Designing a small binder for the transcriptional activator LysR

The binder covers a patch of the transcriptional activator protein LysR where short strands and proline-containing loops lie beside a helix near the end of the chain. The surface mixes nonpolar side chains, charged groups and exposed backbone.

Target sequence: MRLRHIEVFQAIVQTGSISAAARLLNVSQPNISRVLNHAEQQLGFALFERRIQGMSVTAEGRRLLPEVEDLYQRLQSITQLTEQLRRGEGQIVRVGAAHAFGQMVLAPALVTWRQQVASVSVELVTEHFKTLCQMILENQLDFALVFGQQVDADLLAEPLFQSSMVALLPLNHPQHEPVSLEWLCSNNLLMMQTQDPLGRVLHRALRDKKLNPAVSLSIKTYSVIADMVLAGGGVGVVDLFTACRYADQLKLLPVAQPLPFEVMLISRRDKPQSQSTLQLKQVIRNRLWEIARQCEAQFLVEKAS

Starting binder sequence: SRRLTPRQVVRWRAAWVRSFRVFNPDRFRDRLRRAGFDLPDADVRELKRLDRAGDFDGIEALLNRIARRQ

Predicted structure:
């Protein structure tokens, strides 16, 4: 089966008629009919059946259709890229992120990356996990930086960083040792929603120890937890990157029992990515490790009394 | 303000490595030196080797051994 046969098959399916397919492909109707007849003869079965009011796809054609649609989409991606290169347009990289990563990770990473890659445009959005996944599947994003969780089979998940959640206390709090979950619950622990992957980790750990914190708040953002701790509202447990933003304003302590989390890039499984996109991914990976290593050093500098 | 002893610096580092699985050998040596202890070159080399290997359990174990010597 030749590429031309695939193009004609897809064009007829997309447009619903040979005449419309001929206009789409900028060729004559007799040409389309001849290519289709040749394809069906080589295959040994029909792709379409004739009806009084048009063409319909055969059972065999319907079995082929998903593979043909996937191939056609990749051909269109190549065509669109060649048009961009002909016009001299720079590439656009579209990046999504969970809210935790926008300020601390992505903004500095983009500055570093743009110094390395001239004339590439970037679009950045921060959204919740479900919206980011949908935007990737709809080709509105090239990739997204998220906390680890199970993803749709059509998405590729690339682990970048694995660590544990951090306890946040008022800066001048006398506690110096790693804190227990029991201690946190006894010290006005501010709780996250369970819909979030890190919230699920914390809630599971509390449930396993049969602990029930007194305060239940519908907080969706870890920076709000950190700001509430800063305002004297209690203690918090957040991801390392949120904690690092507050390293000079809050006391950061390990939790005695690990509360693991993962950072991942998610992308569409079968979509090729440009060299510029791959470079940005590497800069993001390096930035995550830089923040984590720097935060460790800041934590161990002398603390104000 | 309270200044940390060398033993406290090492024990805090071990707890951090155990919890967060990140380590910076050069910054750790500089912090320990500011706390009054110059880490032997053999320990620095072994910590750097373990860090390059991503062996955070080994880093924690070595840090705990260093702390016991203080």
């Amino acid at each position: 089966m030749r590429l031309r046969h695939i193009e004609v098959f897809q064009a007829i399916v997309q447009t619903g008629s040979i005449s419309a397919a001929a206009r789409l492909l900028n060729v004559s109707q007799p040409n389309i009919s001849r290519v289709l007849n040749h394809a069906e003869q080589q295959l040994g079965f029909a792709l379409f059946e004739r009806r009084i009011q048009g063409m319909s796809v055969t059972a065999e054609g319907r079995r082929l259709l998903p593979e043909v649609e996937d191939l056609y989409q990749r051909l269109q991606s190549i065509t669109q890229l060649t048009e961009q290169l002909r016009r001299g347009e720079g590439q656009i990289v579209r990046v999504g992120a969970a809210h935790a990563f926008g300020q601390m990770v992505l903004a500095p990473a983009l500055v570093t990356w743009r110094q390395q890659v001239a004339s590439v445009s970037v679009e950045l959005v921060t959204e919740h996990f479900k919206t980011l996944c949908q935007m990737i599947l709809e080709n509105q994003l090239d990739f997204a930086l998220v906390f680890g969780q199970q993803v749709d089979a059509d998405l590729l998940a690339e682990p970048l960083f694995q660590s544990s959640m951090v306890a946040l206390l008022p800066l001048n709090h006398p506690q110096h040792e790693p804190v227990s979950l029991e201690w946190l619950c006894s010290n006005n622990l501010l709780m996250m929603q369970t819909q979030d992957p890190l919230g699920r980790v914390l809630h599971r750990a509390l449930r396993d120890k049969k602990l029930n914190p007194a305060v239940s708040l519908s907080i969706k953002t870890y920076s709000v937890i950190a700001d509430m701790v800063l305002a004297g509202g209690g203690v918090g447990v957040v991801d390392l990157f949120t904690a690092c933003r507050y390293a000079d304003q809050l006391k950061l302590l390990p939790v005695a029992q690990p509360l693991p989390f993962e950072v991942m890039l998610i992308s569409r499984r079968d979509k090729p990515q440009s060299q510029s996109t791959l470079q940005l991914k590497q800069v993001i990976r390096n930035r995550l490790w830089e923040i984590a290593r720097q935060c460790e050093a800041q934590f161990l500098v002398e603390k104000a009394s | 303000s309270r200044r940390l002893t060398p033993r406290q610096v090492v024990r805090w580092r071990a707890a951090w490595v155990r919890s967060f699985r990140v380590f910076n050998p050069d910054r750790f040596r500089d912090r320990l030196r500011r706390a009054g202890f110059d880490l032997p070159d053999a320990d620095v080399r072994e910590l750097k080797r373990l860090d390059r290997a991503g062996d955070f359990d080994g880093i924690e174990a070595l840090l705990n051994r260093i702390a016991r010597r203080q």

All structures and binding effects here are computed estimates that only experiments could confirm. Each candidate is built on the best design so far and compared with it. The binder has 70 residues, so any higher residue number belongs to the target.

Problem: Is Phe20His predicted to raise, lower or preserve binding?

Solution: It lowers it sharply. Phe20, in the binder's first helix, rests against target Ser164, Val166 and Pro254, and its backbone hydrogen-bonds to Ser163. With the more polar histidine, this candidate has no reliable placement, leaving the cause unclear. We keep the starting design.

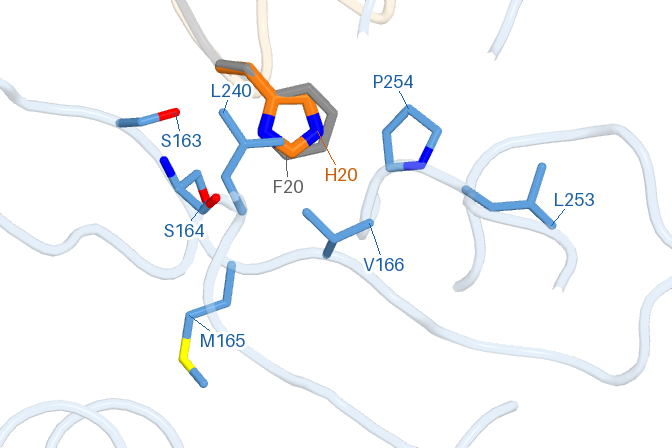
Phe20His overlaid on the earlier pose near Ser164, Val166 and Pro254, with the old side chain gray, the new one orange and target residues blue. Dashes in these pictures mark polar contacts in a single prediction; the text goes by what most predictions agree on, which may be fewer bonds.

Problem: What's the computed verdict on Trp12Met with Arg31Asn?

Solution: Favorable: predicted binding improves. In the first helix, flexible Met12 keeps tryptophan's contacts with target His176 and Phe299, trading Leu253 and Leu300 for Glu177 and Pro254. In the second helix, Asn31 hydrogen-bonds to the backbone of Ala297, where arginine engaged Leu300. We cannot divide the credit, and both replacements carry forward.

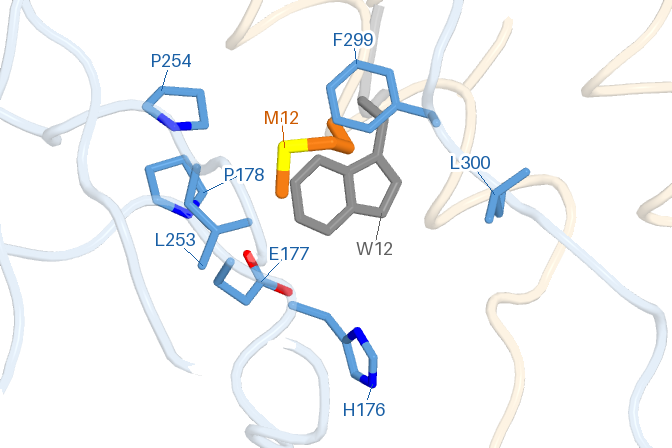
Trp12Met beside target His176, Glu177, Pro254 and Phe299.

Problem: If we make Met12Trp and Asn24Asp, do we lose predicted affinity?

Solution: Yes, it falls steeply. Met12 lies against target His176 and Phe299, while loop residue Asn24 bonds through its backbone to Glu296. The candidate's position is uncertain. Since the starting design accommodates tryptophan, repulsion between Asp24 and Glu296 is plausible, though not isolated. We take neither replacement.

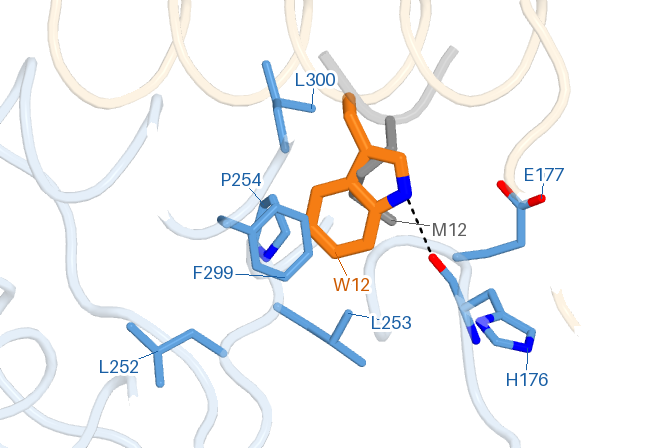
Met12Trp among target His176, Leu253, Pro254 and Phe299.

Problem: If you tried Trp16Asp, what outcome would you anticipate?

Solution: A large predicted decline. Trp16 extends from the first helix across target Pro254, Cys295, Glu296 and Phe299. Aspartate yields no dependable complex, probably because it removes a broad packing surface and brings negative charge near Glu296. Tryptophan stays.

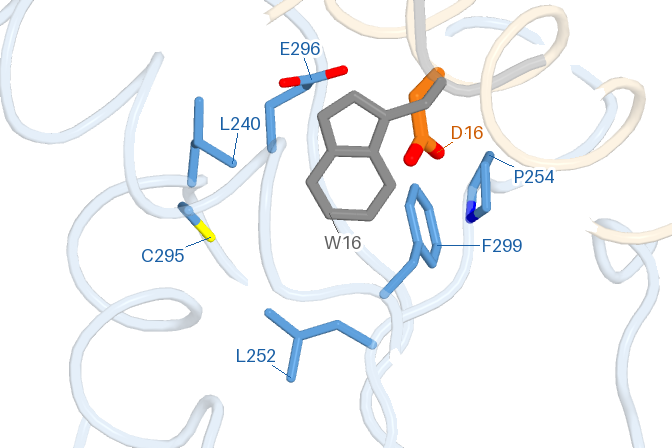
Trp16Asp overlaid on the earlier pose, with target Pro254, Cys295, Glu296 and Phe299.

Problem: Does Ser19Leu raise, lower or preserve modelled binding?

Solution: It lowers it greatly. Ser19, in the first helix, shares a backbone-to-backbone hydrogen bond with target Ser164. The leucine candidate cannot be placed with confidence; perhaps a branched, nonpolar side chain suits this close approach to polar backbone poorly. We discard it.

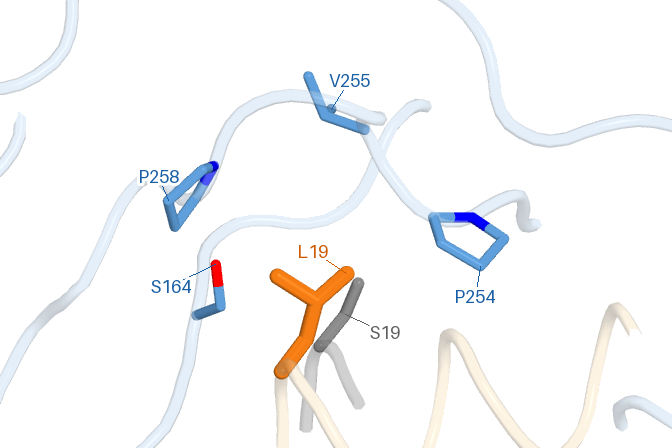
Ser19Leu near target Ser164, Pro254, Val255 and Pro258.

Problem: With Met12 and Asn31 in place, what's the verdict on Phe20His?

Solution: Favorable, with stronger predicted binding. His20 preserves phenylalanine's contacts and adds hydrogen bonds to the backbone of target Ser164 and Met165, as a ring with polar nitrogens can. Elsewhere, binder Arg3 and Leu4 engage Leu300, while Trp16 loses Phe299. The same replacement fares badly in the starting design, so its value apparently depends on the surrounding sequence. His20 carries forward.

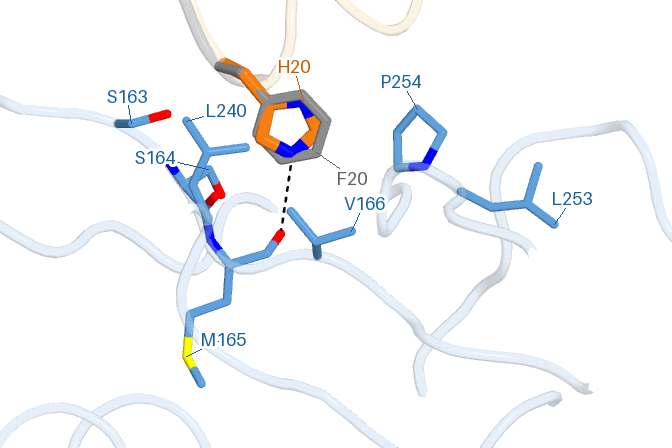
Phe20His with target Ser163, Ser164, Met165, Val166 and Pro254.

Problem: If we make Pro6Asp, do we lose affinity?

Solution: Yes, predicted affinity falls a long way. Pro6, early in the first helix, touches target Val301, whereas aspartate gives no trustworthy arrangement. Losing proline's rigidity or its nonpolar contact could be responsible. We retain proline.

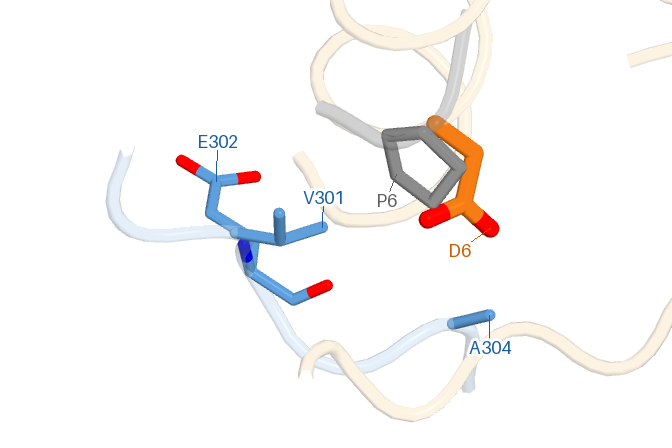
Pro6Asp overlaid on the earlier pose beside target Val301, Glu302 and Ala304.

Problem: What would you anticipate for binding from Val22Trp?

Solution: A steep computed decline. Val22, in the loop after the first helix, nestles against target Phe161, Trp289 and Ala292. Tryptophan is also hydrophobic but may be too large for this space, and no convincing fit emerges. Valine remains.

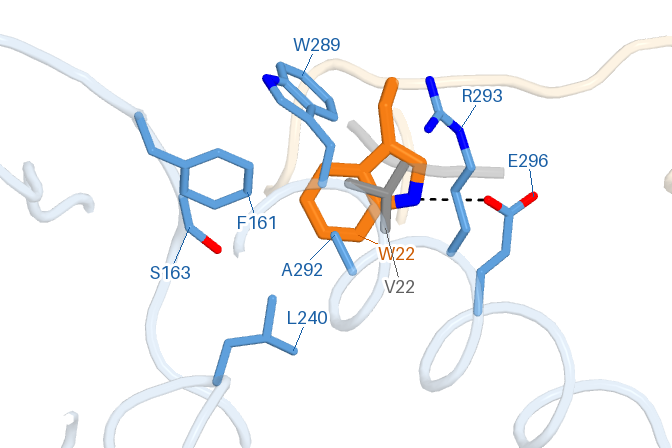
Val22Trp among target Phe161, Trp289, Ala292 and Arg293.

Problem: Should we expect Met12Asp to raise, lower or preserve binding?

Solution: The prediction is much weaker binding. Met12 now spans target His176, Glu177, Leu253, Pro254 and Phe299. Aspartate leaves the placement unresolved. A short, charged group would presumably cover this patch poorly and repel Glu177, so we keep methionine.

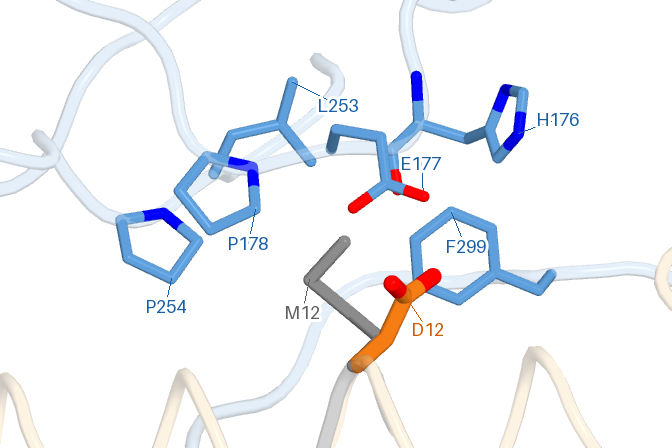
Met12Asp overlaid on the earlier pose near target His176, Glu177, Leu253 and Phe299.

Problem: What's the verdict on Ala15Leu?

Solution: Unfavorable, with far weaker predicted binding. Ala15, on the first helix, only grazes target Pro178 and Pro254. The leucine candidate has no reliable bound structure, suggesting that a light contact need not mean spare room. Alanine stays.

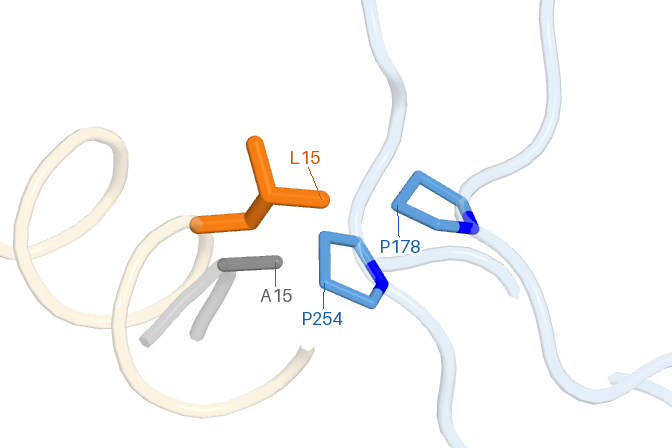
Ala15Leu facing target Pro178 and Pro254.

Problem: If we make Leu4Val and Ala15Leu together, do we lose affinity?

Solution: Yes, computed affinity drops heavily. Leu15 does press against target Pro178 and Pro254, but the binder shifts. In the opening loop, Val4 keeps His176 while losing leucine's contact with Phe299 and its backbone bonds to Leu300 and Glu302. Binder Pro6 also leaves Val301. Either replacement might loosen this end of the interface, and neither is kept.

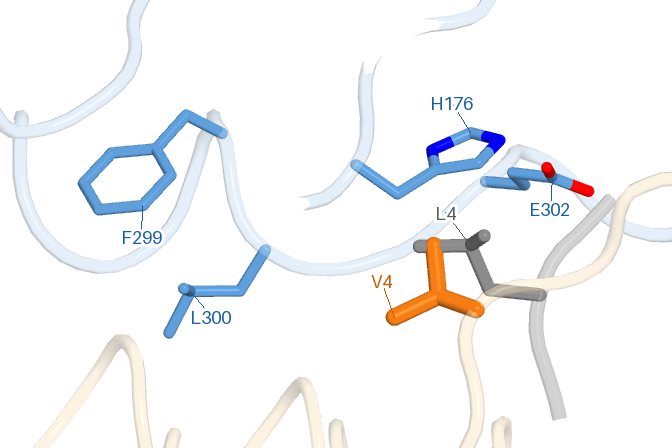
Leu4Val beside target His176, Phe299, Leu300 and Glu302.

Problem: If you tried Phe37Leu with Asp51Pro, what would you anticipate?

Solution: A decline in predicted binding. Loop position 37 makes no lasting target contact with either side chain. In the third helix, Pro51 removes aspartate's salt bridge to target Arg293, and the binder shifts. The lost charge, proline's strain on a helix or altered internal packing could each contribute. We drop the pair.

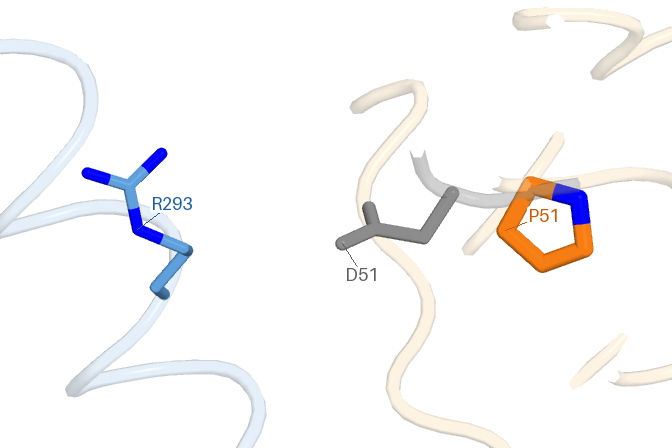
Asp51Pro near target Arg293.

Problem: Does Arg13His raise, lower or preserve predicted binding?

Solution: It lowers it. Arg13 reaches from the first helix to form a salt bridge with target Glu296. Histidine, shorter and mostly neutral, lies against Phe299 instead, and binder Leu4 loses its backbone bonds to Leu300 and Glu302. The missing charge pair is a likely cause. Arginine remains.

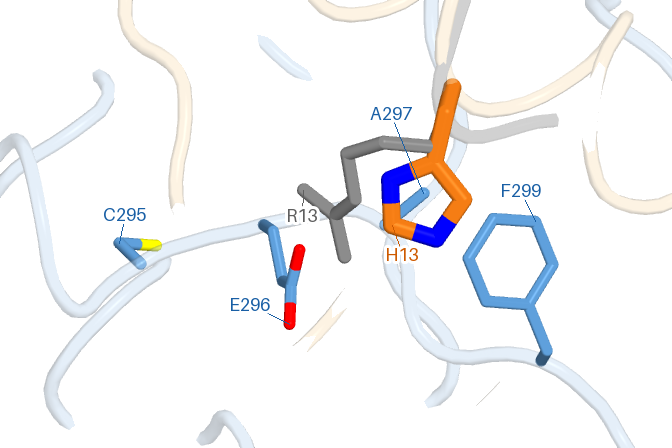
Arg13His with target Glu296 and Phe299.

Problem: What's the verdict on Ser19Asn?

Solution: Favorable: modelled binding improves. Ser19 by now only brushes the target, whereas Asn19 sits against Ser164 and Pro258 and hydrogen-bonds to the backbone of Val255. Asparagine is close to leucine in size, so its polar amide may explain their different outcomes. The binder also shifts, bringing Met12 onto Leu300 and Arg13 onto Phe299 as Leu4 releases both. Asn19 carries forward.

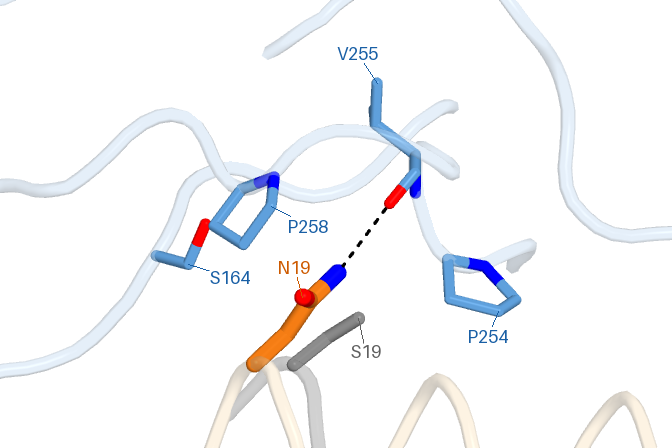
Ser19Asn among target Ser164, Val255 and Pro258.

Problem: If we make Arg13Gln and Arg27Val, do we lose affinity?

Solution: Yes, predicted affinity falls sharply. Both arginines form salt bridges with target Glu296, and Arg27, from the second helix, also touches Ala297. The neutral pair gives no credible placement, plausibly because Glu296 loses its charged partners. We keep both arginines.

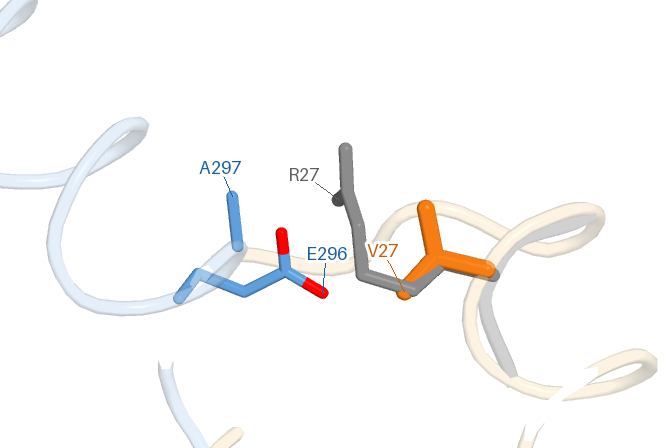
Arg27Val overlaid on the earlier pose beside target Glu296 and Ala297.

Problem: If you tried Asn31Arg, what outcome would you anticipate?

Solution: A computed decline. Asn31 now merely skims target Phe299 and Leu300, while arginine bonds to the Leu300 backbone and forms a salt bridge with Glu302. However, Arg13 loses its packing against Phe299, and Arg27 its packing against Glu296. Those losses may outweigh the local gain. Asparagine stays.

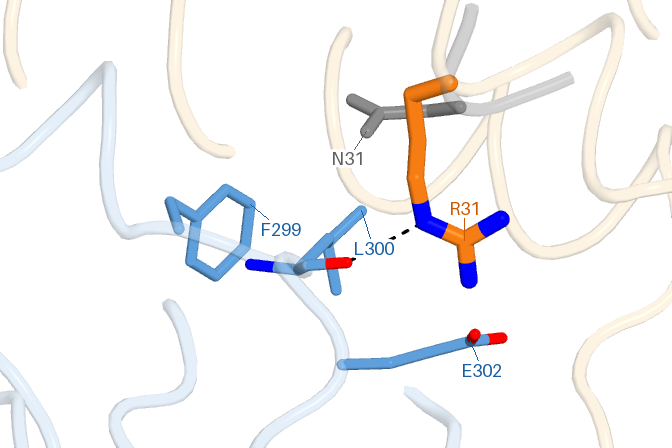
Asn31Arg near target Phe299, Leu300 and Glu302.

Problem: Does Arg13Gln alone raise, lower or preserve predicted binding?

Solution: It lowers it greatly. Glutamine still touches target Phe299 but lacks arginine's hydrogen bond to that residue's backbone and its salt bridge to Glu296. As with histidine, touching Phe299 seems a poor substitute for a long, positive side chain. We retain Arg13.

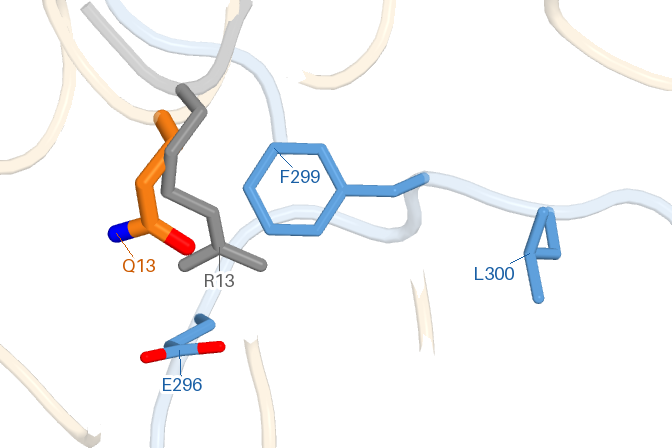
Arg13Gln beside target Glu296, Phe299 and Leu300.

The best design overall carries Trp12Met, Ser19Asn, Phe20His and Arg31Asn. It has a confidently modelled interface and is predicted to bind far better than the start.

Final binder sequence: SRRLTPRQVVRMRAAWVRNHRVFNPDRFRDNLRRAGFDLPDADVRELKRLDRAGDFDGIEALLNRIARRQ

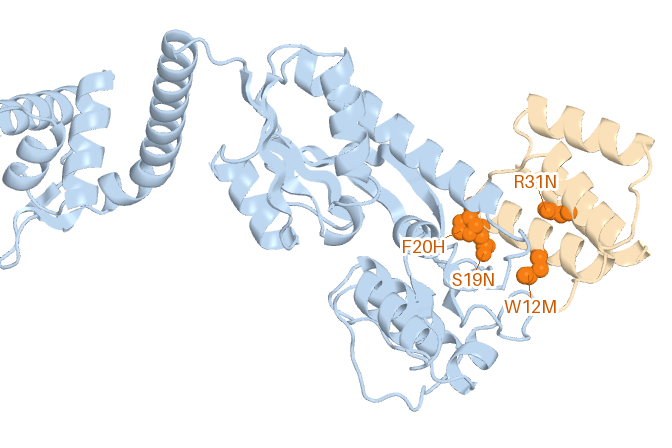
The whole final complex, with the target pale blue, the binder pale orange and side chains that differ from the start as orange spheres.

What does this target want from a binder? The predictions favor an interface carried by the first helix, with flexible, nonpolar Met12 and broad, aromatic Trp16 covering the surface around target Pro254 and Phe299, and a small Ala15 beside them. Near target Ser163, Ser164 and Val255, they favor the hydrogen-bonding side chains of Asn19 and His20, although histidine helps only in the tested design that already has Met12 and Asn31. Target Glu296 is best met by long, positive side chains, most clearly Arg13, with Arg27 alongside. At position 31, asparagine is preferred to arginine.

The predictions argue against aspartate at binder positions 6, 12 and 16, leucine at 15 and 19, a bulky ring at 22, and giving up the positive charge at 13.